# Mutations at the interface of a nanobody with tick POP5

The target is the ribonuclease P/MRP protein subunit POP5 from Ixodidae, with the sequence: MVRLKHRYILVEILWKDWQNPSIHQLPVAEEDIYGSVRNAIQYLHGEFGVGVTRFHLTIKFFNPYTRVFLLRTRRGAHTLTLSALPFVTKIKDDAATLRVLKLAGTIRSCLKFLKKYDCAVMLDVLNRAVSAEAKRQAKEKIAEVYASMETTKGGIRPM

The starting binder is a nanobody (VHH), with the sequence: DVQLVESGGGLVQAGGSLRLSCAASGFTVSDEFMYWGRQAPGKGREWVSDIHPKYDSGYYASSVKGRFTISRDNAKNTLYLQMNNLKPEDTALYYCVKADDPDDEETPDVWGQGTQVTVSS

Structure prediction before any mutation:
């Protein structure tokens, strides 16, 4: 069995509007998310936790339409990263919490899960639409996610 | 082949400012994890500040937060540390480090020689 140096955490952002989503694209960047996670690690585990995680901690991708990101962390230290995620209460200046969707040893495993999860989430948004305008907006979201998935083909590979 | 050369240290009175530079060769600073460390006389090495290769946001030890600012100039391939409101306890040899590649454990850290900062009271 091949030894893997990293763990990958697929994470969903529960933005302040999660019960009634009103925005199509979250107004935050990867660095804002990284900073929130980094600060939570420092809060919970101090400078020791930051020291053992910081150079392996990277956001491999973030989709602002599906509100999902992939976090890389070092194997062994990943428990420090995982335990800190519930302590994120905001990103930038806005209330948000994080939900872990999957922990895996490879990006490929997370991408397989993500494709199923993104499709299910978009179907749920469409099924919840109660008006013609809400359905049109949901269909626009689905098209945006599909376009985003096409532009990230091959671009989610590890560096 | 990979080299880091620090400069900008010196003697300064408490409350003063210095700007440290770390000129890099053999790699691109925006591609690598880099940080500033320091070592005071008779003490161990202390992390001071780092900057993520993907992001422009700096991160700081609690002892320097609000006073020090890390930045980089990709055109000059140089990492900077702006140090304001210096205190005698900031006296140390300051050095920059190119951290090992997180995807390649065989790549060792590369250290600069350091530049001395001395803060008089």
């Amino acid at each position: 069995m091949v030894r893997l140096k990293h763990r990958y955490i697929l994470v969903e952002i529960l933005w302040k509007d999660w019960q009634n989503p009103s925005i199509h694209q979250l107004p935050v960047a990867e660095e804002d998310i990284y900073g929130s996670v980094r600060n939570a690690i420092q809060y919970l585990h101090g400078e020791f936790g930051v020291g053992v995680t910081r150079f392996h901690l990277t956001i491999k991708f973030f989709n602002p339409y599906t509100r999902v990101f992939l976090l890389r962390t070092r194997r062994g230290a990943h428990t420090l990263t995982l335990s800190a995620l519930p302590f994120v209460t905001k990103i930038k200046d806005d209330a948000a919490t994080l939900r872990v969707l999957k922990l895996a040893g490879t990006i490929r495993s997370c991408l397989k899960f993500l494709k199923k999860y993104d499709c299910a989430v978009m179907l749920d948004v469409l099924n919840r639409a109660v008006s013609a305008e809400a359905k049109r907006q949901a269909k626009e979201k689905i098209a945006e996610v599909y376009a985003s998935m096409e532009t990230t083909k091959g671009g989610i590979r590890p560096m | 082949d990979v080299q880091l050369v620090e400069s900008g240290g010196g003697l300064v009175q408490a409350g003063g400012s210095l700007r440290l530079s770390c000129a890099a060769s053999g790699f691109t600073v925006s591609d690598e994890f880099m940080y500033w460390g320091r070592q005071a006389p008779g003490k161990g090495r202390e992390w001071v500040s780092d900057i993520h290769p993907k992001y422009d946001s700096g991160y700081y030890a609690s002892s320097v937060k609000g006073r020090f600012t890390i930045s980089r100039d990709n055109a000059k391939n140089t990492l900077y540390l702006q140090m304001n409101n210096l205190k005698p306890e900031d006296t140390a040899l300051y050095y920059c480090v190119k951290a090992d590649d997180p995807d390649d454990e065989e790549t060792p850290d590369v250290w600069g020689q350091g530049t001395q900062v001395t803060v008089s009271s």

The site spans a helical surface of POP5 (including E30, Y34, R38, R54 and F55), strand residues such as H6 and R72, and the N-terminal loop. Numbering is sequential along each chain and follows no antibody scheme. All structures and outcomes are computational predictions, and none has experimental support.

## Y59->Q

Binder Y59, in CDR2, rests against target Y34, G35 and R38. With glutamine here, the mutant is far less likely to bind than the starting design, by the model. No reliable pose emerges, perhaps because a flexible amide cannot replace the broad face of the ring.

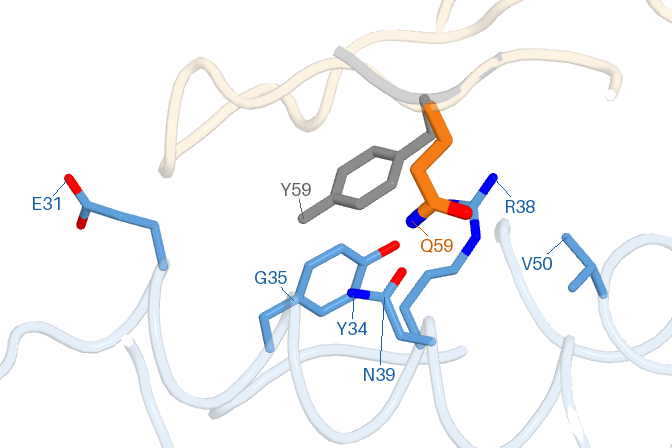
Y59->Q is laid onto the earlier pose, with the old side chain gray, the new one orange, and target residues including Y34, G35 and R38 blue. Each close-up shows one of several predicted models, with close polar atoms joined by dashes; the text follows the consensus of the predictions, so the two can differ.

## D50->S

Binder D50, also in CDR2, forms salt bridges with target R38 and R54. Serine brings a large predicted loss. The binder can no longer be placed with confidence, suggesting that these arginines need a negatively charged partner.

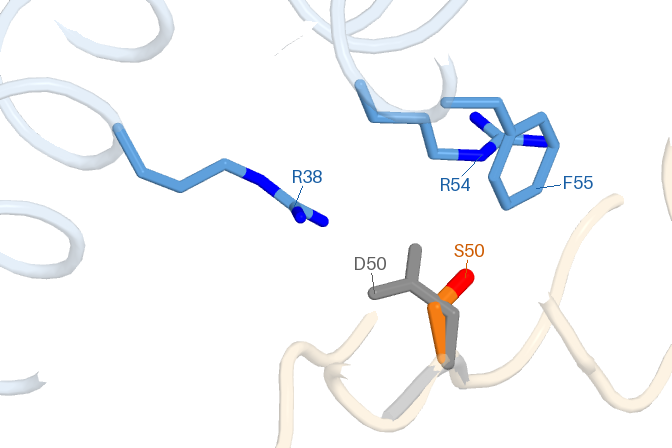
D50->S is superimposed on the earlier pose beside target R38, R54 and F55.

## K54->F and Y59->N

In CDR2, K54 pairs with target E30 and hydrogen bonds to the backbone of target I59, while binder Y59 lies on the helical surface. The double mutant is a much poorer predicted binder. Its pose is uncertain, and the lost charge pair, the lost tyrosine ring or both could be responsible.

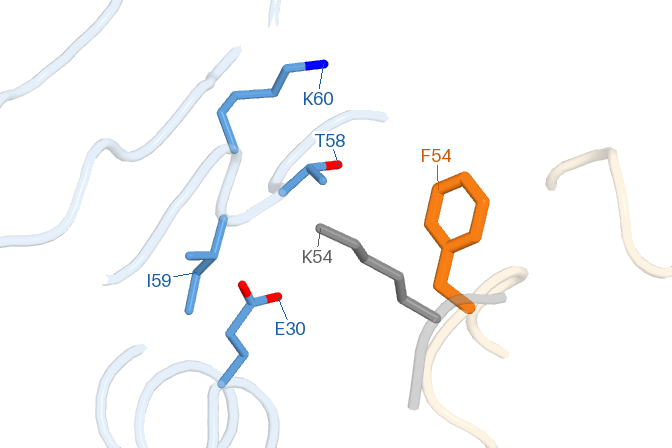
K54->F is shown with target E30, T58, I59 and K60.

## A99->V

Binder A99, in CDR3, touches target F55. With valine, predicted affinity increases greatly, and this mutant becomes the running best. V99 meets the same ring and probably fills the hydrophobic space beside it more completely. In the framework, W47 gains contact with target E47 and V50, and the Y60 backbone bonds to target Q42, although binder H52 and K54 lose their hydrogen bonds to the target backbone.

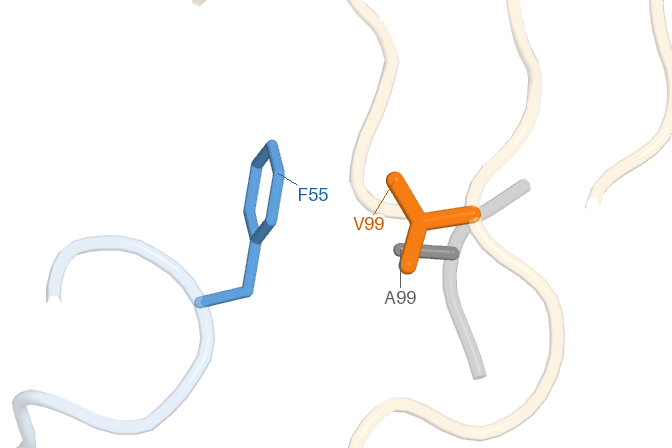
A99->V is shown beside target F55.

## Y59->R

In the running best, binder Y59 contacts target Y34 and R38. Arginine produces a large predicted loss. There is no dependable pose to inspect, but a positive charge near target R38 may compound the removal of the ring.

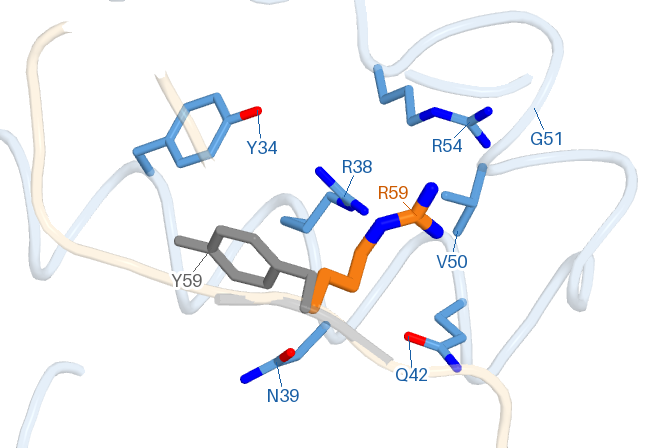
Y59->R is laid onto the earlier pose near target Y34, R38 and R54.

## F33->W

Binder F33, in CDR1, lies against target F55. The tryptophan mutant is a better predicted binder, and W33 is carried forward with V99. The larger ring keeps that contact and also reaches target Y34, plausibly joining these aromatic residues into one packed patch.

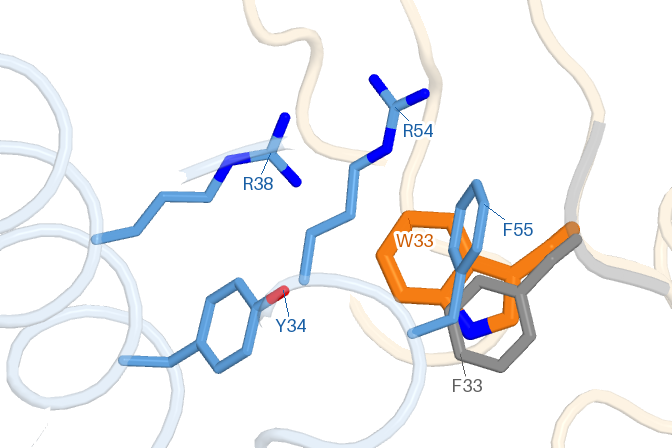
F33->W appears among target Y34, R38, R54 and F55.

## E106->N

Binder E106, in CDR3, touches target M1. Asparagine leaves predicted affinity about the same, so the running best keeps E106. N106 has no persistent partner on the target, which suggests that the original contact contributes little.

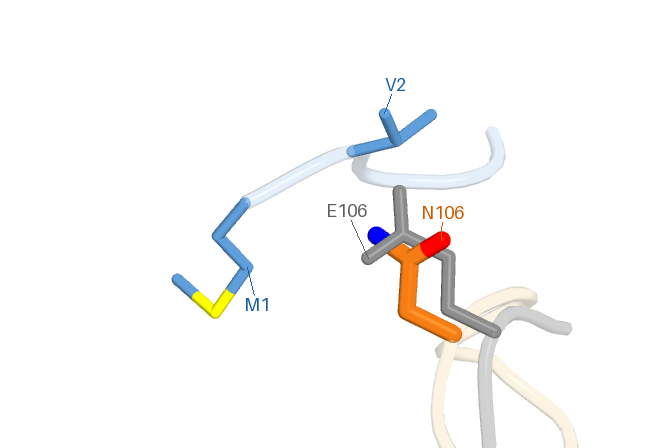
E106->N is shown with target M1 and V2.

## Y59->M

Methionine replaces binder Y59 where it meets target Y34 and R38. By the model, this mutant is far less likely to bind. It finds no convincing pose, so hydrophobic character alone seems an inadequate substitute for the flat, rigid tyrosine side chain.

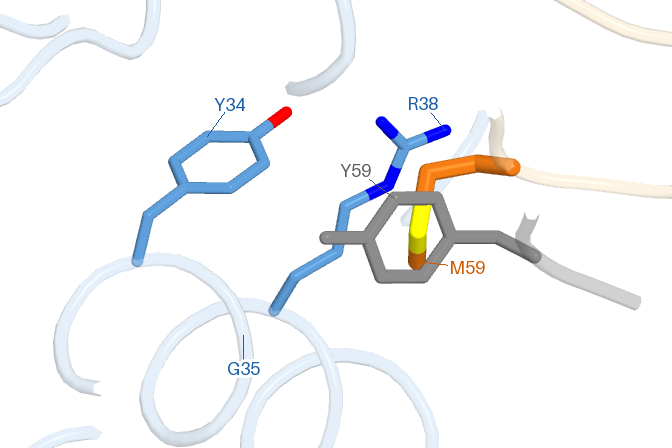
Y59->M is drawn beside target Y34, G35 and R38.

## E32->Y and D109->K

Neither E32 in CDR1 nor D109 in CDR3 makes steady contact with the target. Together the mutations give a predicted gain, and both join the running best. The new residues also lack steady contacts. Elsewhere, binder E105 gains a backbone hydrogen bond with target V2, while binder P102 leaves target F55 and binder D103 loses its bond to target H56. These changes do not clearly explain the gain. Altered loop shape or overall charge might contribute, and neither mutation can be credited alone.

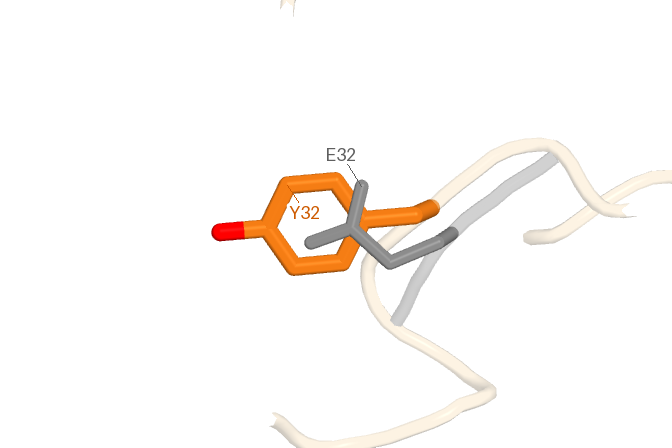
E32->Y is shown with no target residue near enough to draw.

## D104->L

Binder D104, in CDR3, rests on target M1. Predicted affinity is essentially unchanged with leucine, which is not retained. L104 touches target M1 and R3, and binder P102 returns to target F55, but this extra packing apparently offers no net benefit.

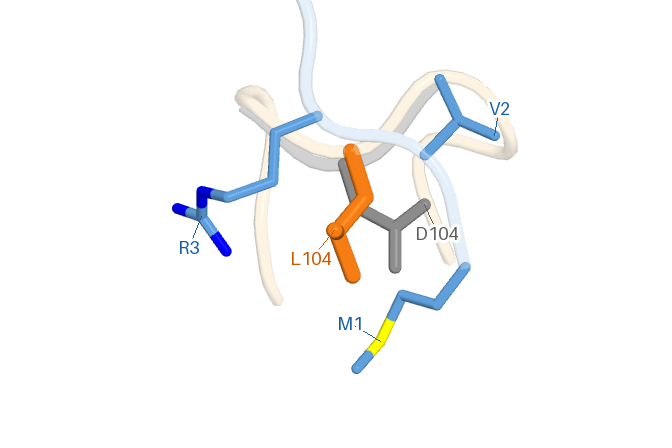
D104->L appears beside target M1, V2 and R3.

## D103->G

Binder D103, in CDR3, forms a salt bridge with target R72, a hydrogen bond to target H6 and a backbone hydrogen bond with target L4. With glycine, predicted affinity decreases. G103 only grazes target K5, and the pose shifts, bringing binder E46 near the like-charged target E47. Binder D101 loses its salt bridge to target R3, and binder E105 releases target V2, so the aspartate probably anchors the surrounding loop.

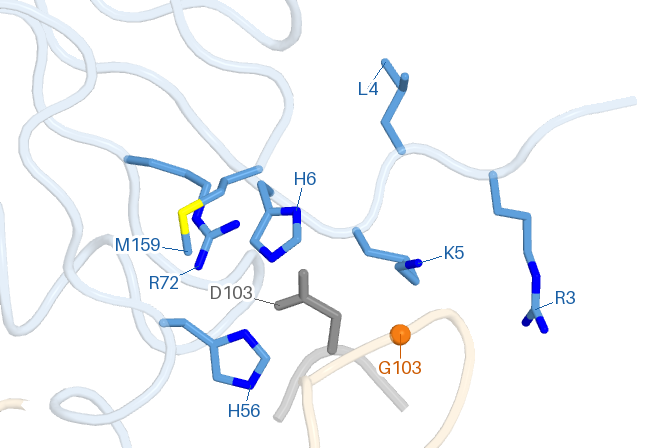
D103->G is shown with target residues including L4, K5, H6 and R72.

## D103->I

Isoleucine replaces the same binder aspartate, the partner of target L4, H6 and R72. The result is a poorer predicted binder. I103 merely brushes target H56 and R74, and the neighbouring links to target R3 and V2 again disappear. Hydrophobic bulk appears unable to stand in for the polar bonds.

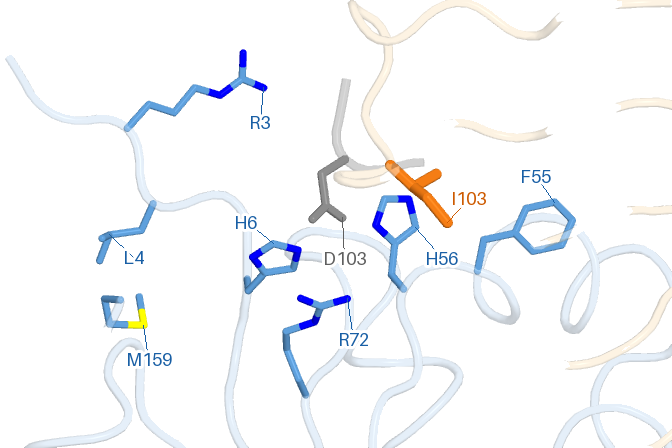
D103->I is drawn near target L4, H6, H56 and R72.

## Y59->Q and D103->E

This mutant alters binder Y59, which lies on target Y34 and R38, and binder D103, which bonds to target L4, H6 and R72. The predicted loss is large. In a shifted pose, Q59 hydrogen bonds to target R38, but both it and binder W33 are out of contact with target Y34, and binder W47 leaves target E47 and V50. E103 keeps the salt bridge with target R72 and bonds to target Y8, but lacks the backbone bond to target L4. The earlier Y59->Q result suggests that glutamine could account for much of the loss, leaving the effect of glutamate unresolved.

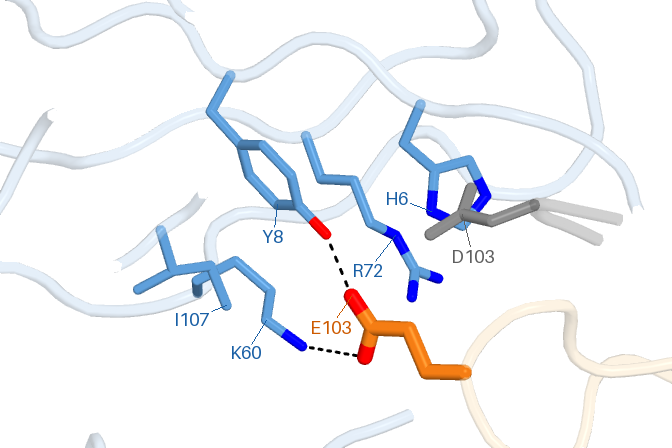
D103->E is shown near target H6, Y8 and R72, with the old binder laid onto the new pose.

## E105->K

Binder E105, in CDR3, lies along target V2 and L4 and shares a backbone hydrogen bond with the former. The lysine mutant is less likely to bind, by the model. K105 makes no lasting target contact, and binder W47 parts from target V50. Lysine could in principle form the same backbone bond, so its charge may be unwelcome beside the target's basic N-terminal segment.

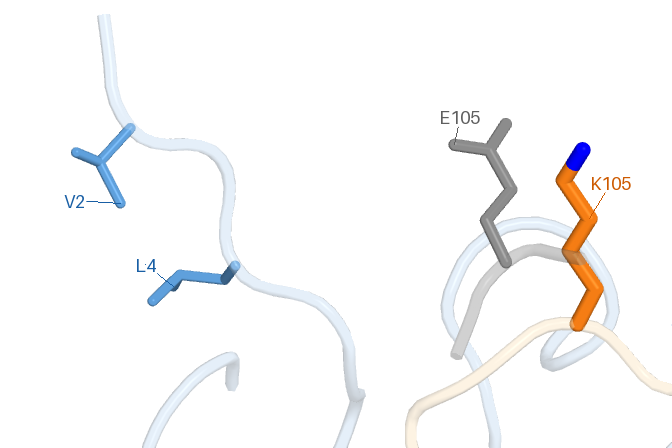
E105->K appears with target V2 and L4.

## D103->F

Phenylalanine takes the place of binder D103, opposite target L4, H6 and R72. Predicted affinity decreases. The ring packs widely, against target K5, H6, H56, R72, T73 and R74, but the aspartate's polar bonds are gone, as are framework contacts with target V50 and Q42. Broad packing seems to be worth less here than complementary charge and hydrogen bonding.

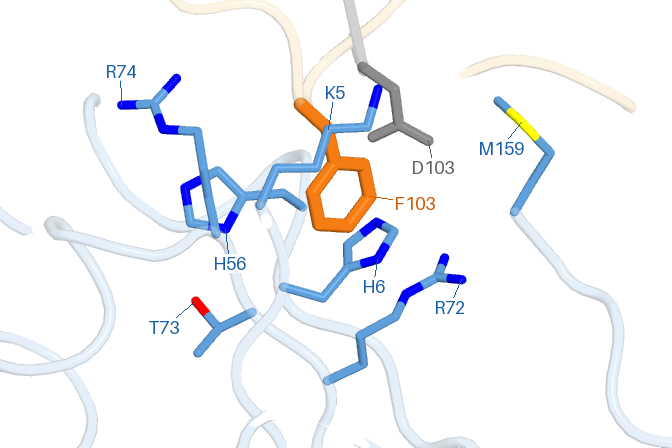
D103->F is shown among target residues including K5, H6, H56 and R72.

## The design carrying E32->Y, F33->W, A99->V and D109->K

The best design overall is a far better predicted binder than the start and has a confidently modelled interface. Its sequence is: DVQLVESGGGLVQAGGSLRLSCAASGFTVSDYWMYWGRQAPGKGREWVSDIHPKYDSGYYASSVKGRFTISRDNAKNTLYLQMNNLKPEDTALYYCVKVDDPDDEETPKVWGQGTQVTVSS

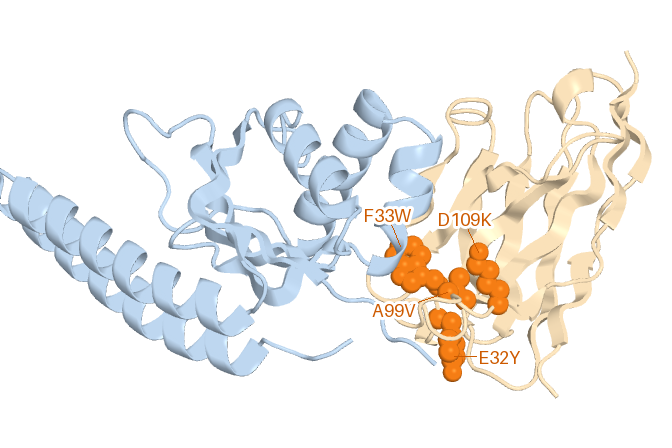
The final complex shows the target in pale blue and the binder in pale orange, with side chains that differ from the start as orange spheres.

On the helical surface, the predictions favor close packing around target Y34 and F55, supplied by binder tyrosine at 59, tryptophan at 33 and valine at 99. They also favor aspartate at binder 50, facing target R38 and R54. Binder K54 complements target E30, although its contribution is never isolated. In CDR3, they favor aspartate at 103 for target L4, H6 and R72, and glutamate at 105 along the target's N-terminal loop. Binder Y32 and K109 are favored as a pair, while positions 104 and 106 tolerate the substitutions tried.

The predictions argue against replacing binder Y59 with a non-aromatic residue, removing the negative charge at binder 50 or 103, and reversing it at binder 105.